Biochemist: The target is the SCP2 domain-containing protein from Candidatus Saccharibacteria, possibly just one domain of it.

Target sequence: MDQSEIKDFLLNFDAAEVRKDEENKLEIFEVNFDKLEKIWQEKMAGDLGDFERETGEKILSKITEGEEPKAIFAIIHDGSKPLKVEMKTGTQLARILREKESVVPSKLMSEREWNLIIGQGQVSAEELRDLLRLSYRLVCE

Starting nanobody, numbered sequentially: QVQLVESGGGLVQAGGSLRLSCAASGSPLSRYDMGWYRQAPGKQRELVAAITFEGFTGYADSVKGRFTLSRDNAKNTVYLQMNSLKPEDTAVYYCNVMEKPPYWGQGTQVTVSS

Structural biologist: Every structure and binding outcome here is computed, not measured experimentally.

Biochemist: What does F56G + M98T do to the nanobody?

Structural biologist: F56, in CDR2, rests against target L97, E127 and L131, while M98, in CDR3, grazes target Q92. Predicted affinity is far lower, and the binder cannot be placed reliably. Losing the ring probably empties a hydrophobic contact, but the two changes aren't separated.

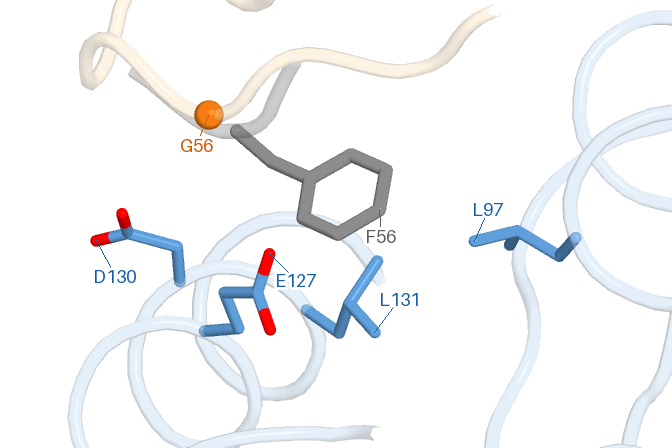
F56G overlaid on the template's pose near L97, E127 and L131, with the old side chain gray, the new orange and target residues blue. Each close-up shows one of several predicted models, with close polar atoms joined by dashes; the text follows the consensus of the predictions, so the two can differ.

Biochemist: And G55D?

Structural biologist: G55, in CDR2, just brushes target D130. The change is computed to be strongly unfavorable, leaving the binding mode uncertain. Two carboxylates may repel, or the loop may need glycine's flexibility.

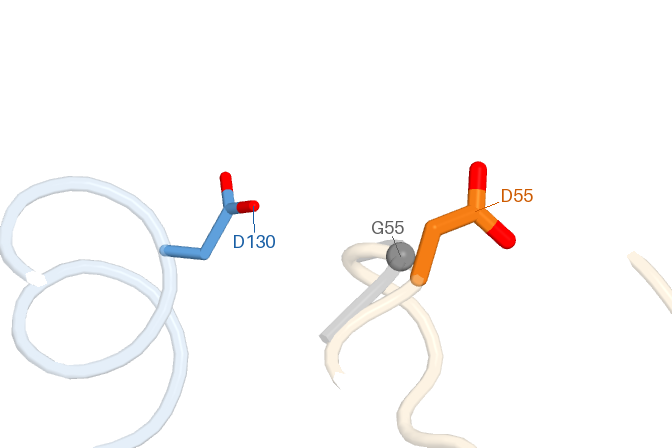
G55D beside target D130.

Biochemist: How does F56Q fare?

Structural biologist: It replaces the ring lying against target L97, E127 and L131. It is predicted to be severely deleterious, with no dependable complex. A polar amide probably suits those leucines poorly.

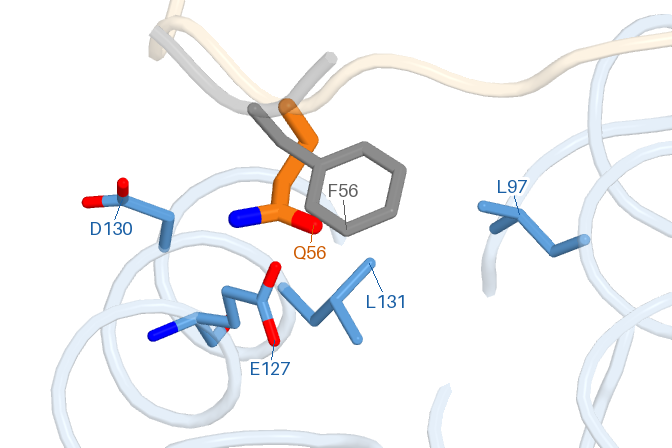
F56Q with target L97, E127, D130 and L131.

Biochemist: What about F56L?

Structural biologist: The same ring gives way to a branched hydrocarbon. Predicted affinity is higher, and this becomes the template. L56 meets target D130, L131 and L134; elsewhere, binder M98 gains target L93 and binder D61 loses target E99. Leucine plausibly preserves the hydrophobic contact that glutamine cannot.

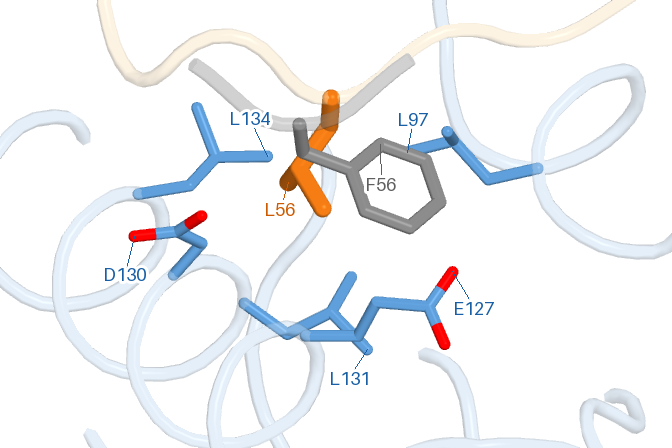
F56L among target L97, D130, L131 and L134.

Biochemist: What happens with R31Y + T52I?

Structural biologist: R31, in CDR1, leans on target F51 and forms a salt bridge with target E54. T52, in CDR2, skims target L93, L134 and R137. The pair is computed to be highly unfavorable, with no trustworthy placement. The lost salt bridge is a suspect, though either change could be responsible.

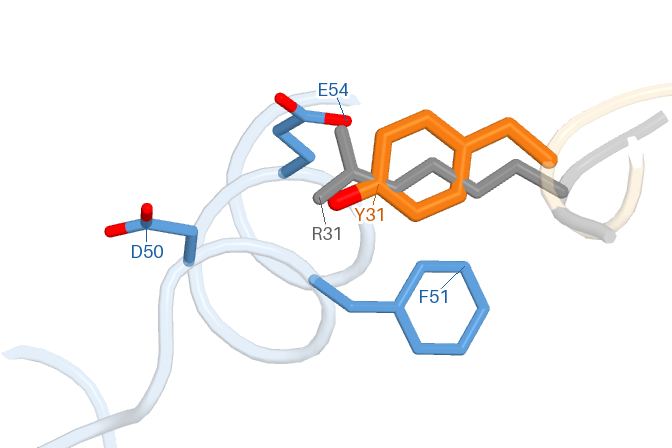
R31Y overlaid on the template's pose near target D50, F51 and E54.

Biochemist: And L56F + T57I?

Structural biologist: L56 contacts target D130, L131 and L134, and its CDR2 neighbor T57 lightly touches target L97 and E99. The combination is predicted to be beneficial, so both changes enter the template. F56 spans target L93, L97, E127 and L131. Binder D61 regains target E99, while binder E54 loses target D130. Only T57I now differs from the start, so it appears to help, yet I57 has no lasting target contact. It might steady the CDR2 strand.

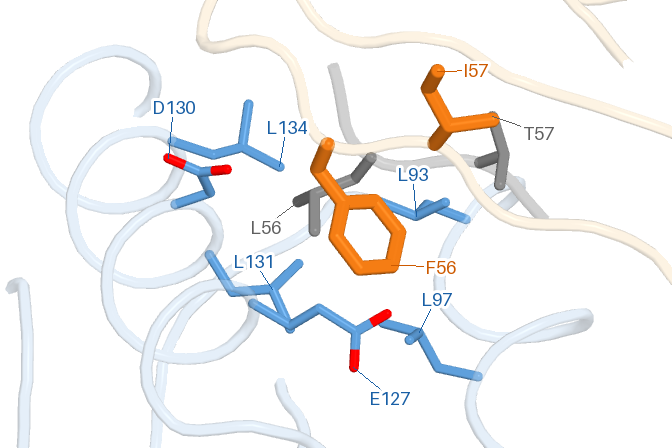
L56F + T57I with target L93, L97, E127, L131 and L134.

Biochemist: What does D33Y do?

Structural biologist: D33, in CDR1, makes a salt bridge to target R137. Predicted affinity is much lower, and the binder's position is unresolved. Tyrosine probably costs that charge pairing and may crowd the site.

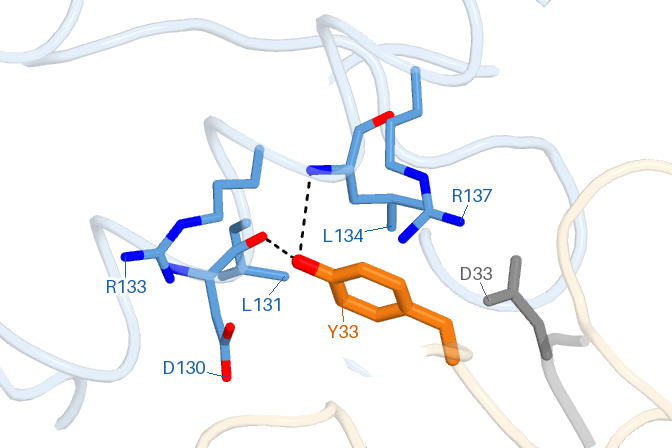
D33Y near target R133, L134 and R137.

Biochemist: What about R31Y alone?

Structural biologist: The arginine touches target F51 and pairs with target E54. Its replacement is predicted to be strongly deleterious, without a credible complex. This change could therefore account for the earlier result with T52I, probably because tyrosine cannot complement the target's negative charge.

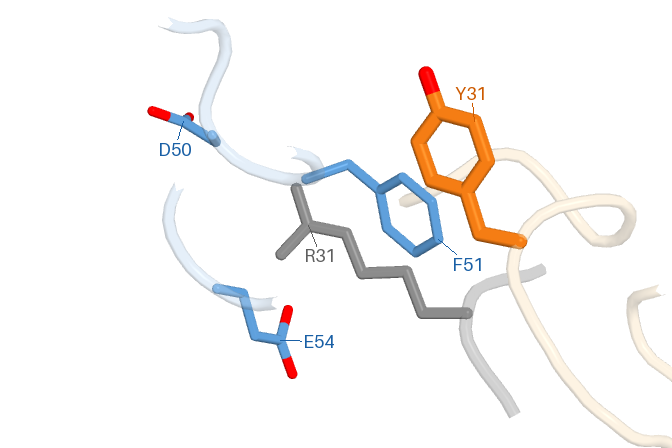
R31Y beside target D50, F51 and E54.

Biochemist: How about A50S + E54L in the binder?

Structural biologist: Both lie in CDR2. A50 grazes target L93, while binder E54 lies along target R133 and L134 and forms a salt bridge with R137. Together they are computed to be very unfavorable, and the docking is uncertain. Removing an acid beside two arginines is a plausible cause, but serine may contribute.

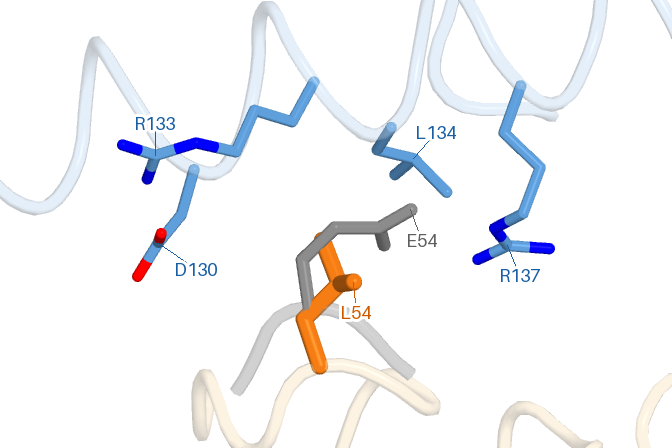
E54L overlaid on the template's pose near target R133, L134 and R137.

Biochemist: And G58K?

Structural biologist: G58, in CDR2, makes glancing contact with target I96. Predicted affinity is sharply lower, with no reliable arrangement of the chains. There may be too little room for a long, charged side chain by that hydrophobic residue.

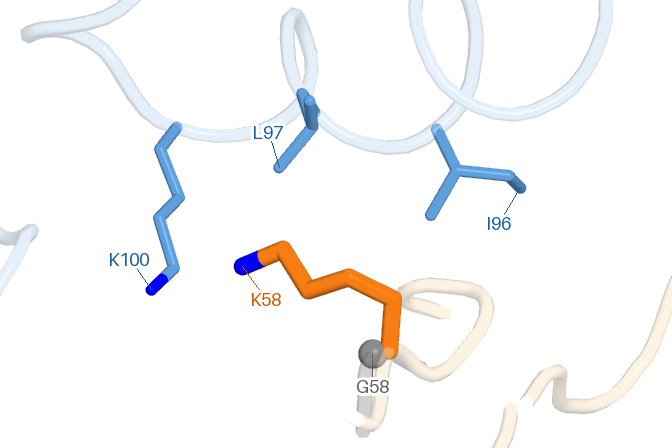
G58K near target I96, L97 and K100.

Biochemist: What comes of F56Y?

Structural biologist: The template's ring sits against target L93, L97, E127 and L131. Adding a hydroxyl is predicted to be deleterious, though less so than glutamine was. Y56 keeps all those partners, and binder E54 picks up target D130, so contacts alone don't explain it. Burying a polar group among leucines may be costly.

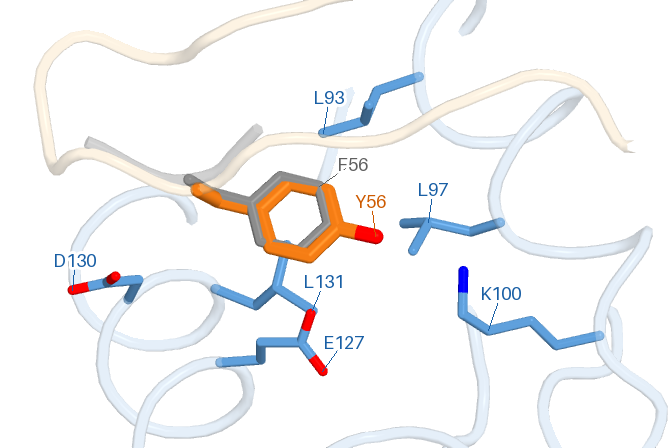
F56Y with target L93, L97, E127 and L131.

Biochemist: And R31F?

Structural biologist: This replaces the arginine that meets target F51 and E54. It is computed to be heavily unfavorable, and no convincing complex emerges. Both aromatics tried here behave alike, suggesting that a ring near F51 cannot compensate for the salt bridge.

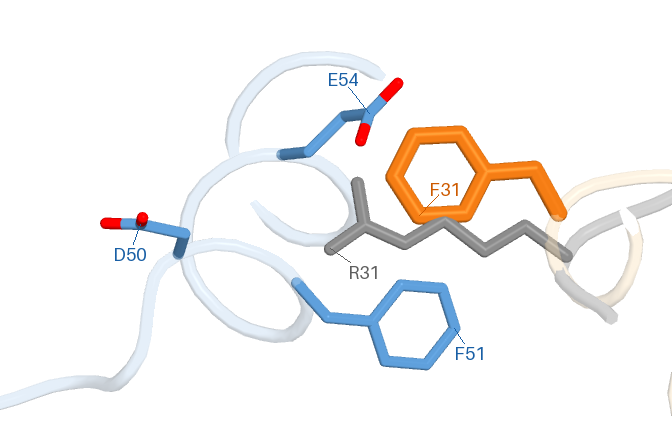
R31F overlaid on the template's pose near target D50, F51 and E54.

Biochemist: What does T52I do by itself?

Structural biologist: The threonine only skims target L93, L134 and R137. The change is predicted to be roughly neutral and isn't kept. I52 settles against L134, binder Y37 gains a hydrogen bond to target Q92, and binder E54 and the F56 backbone engage target D130. The position seems to tolerate isoleucine, but extra contacts bring no clear predicted gain.

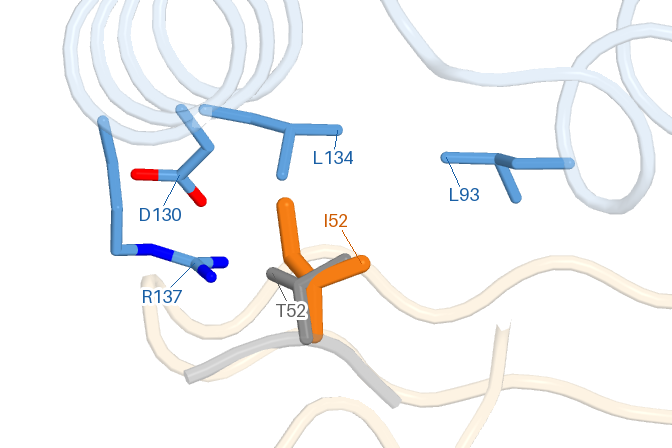
T52I with target L93, L134 and R137.

Biochemist: How does F53I fare?

Structural biologist: Binder F53, in CDR2, rests on target F51 and R137. Predicted affinity is higher, and the change joins the template. I53 keeps both partners, while binder T52 now sits against target L134. The smaller hydrophobic side chain may let the loop seat more closely.

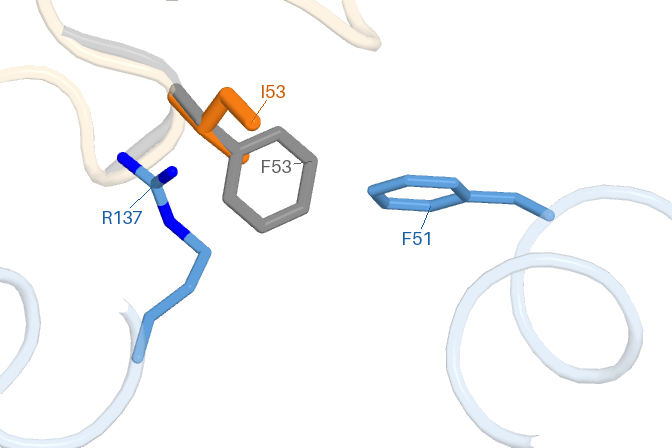
F53I beside target F51 and R137.

Biochemist: What about the binder's E54D + F56G?

Structural biologist: Binder E54 contacts target R133 and L134 and pairs with R137; F56 covers target L93, L97, E127 and L131. The variant is computed to be markedly unfavorable, with its binding mode unresolved. Aspartate may fall short of R137, and glycine removes the hydrophobic contact. Neither change is isolated.

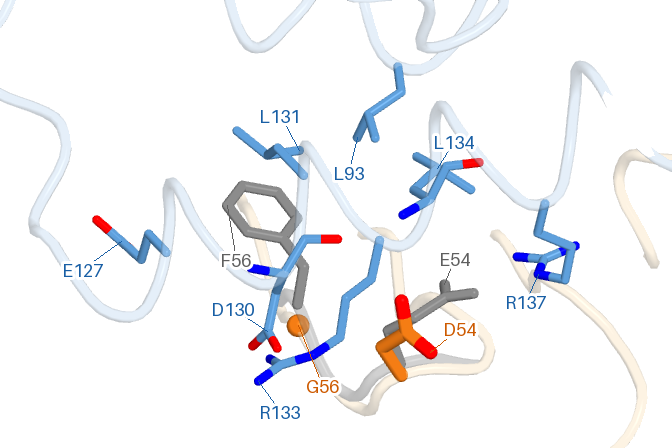
E54D + F56G overlaid on the template's pose near target L93, L131, L134 and R137.

Biochemist: And E99L in the binder?

Structural biologist: This CDR3 glutamate has no persistent target partner. Predicted affinity is essentially unchanged, so the template stays. L99 finds no steady partner either, although binder M98 gains contact with target Q92 and L93. The position probably lies outside the interface.

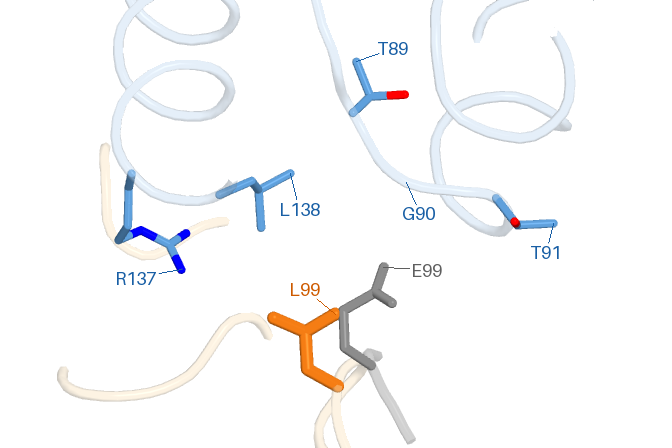
E99L with target T89, G90, T91, R137 and L138.

Biochemist: Which design comes out best overall?

Structural biologist: The one carrying F53I + T57I. Its predicted affinity is far higher than the start's, and its interface is confidently modelled.

Final sequence: QVQLVESGGGLVQAGGSLRLSCAASGSPLSRYDMGWYRQAPGKQRELVAAITIEGFIGYADSVKGRFTLSRDNAKNTVYLQMNSLKPEDTAVYYCNVMEKPPYWGQGTQVTVSS

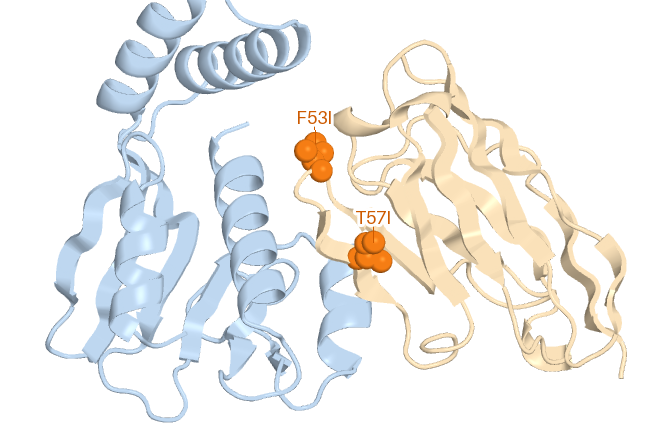
The final complex, with the target pale blue, the binder pale orange and side chains differing from the start as orange spheres.

Biochemist: So what does this target want from a binder?

Structural biologist: The predictions favor a hydrophobic center flanked by complementary charges on a largely helical surface. Binder position 56 needs a nonpolar side chain, phenylalanine or leucine, for the patch around target L93, L97 and L131. Isoleucine is preferred to phenylalanine at 53, against target F51 and R137, and seems to help indirectly at 57.

They also favor keeping binder R31 for target E54, and binder D33 for target R137. Binder E54 pairs with R137 too, though it is never changed alone. Framework Y37 and L47 add contacts with target Q92 and I96, but are untested.

The changes to avoid, by these predictions, are aromatics at 31, tyrosine at 33, aspartate at 55, lysine at 58, and polar groups or probably glycine at 56.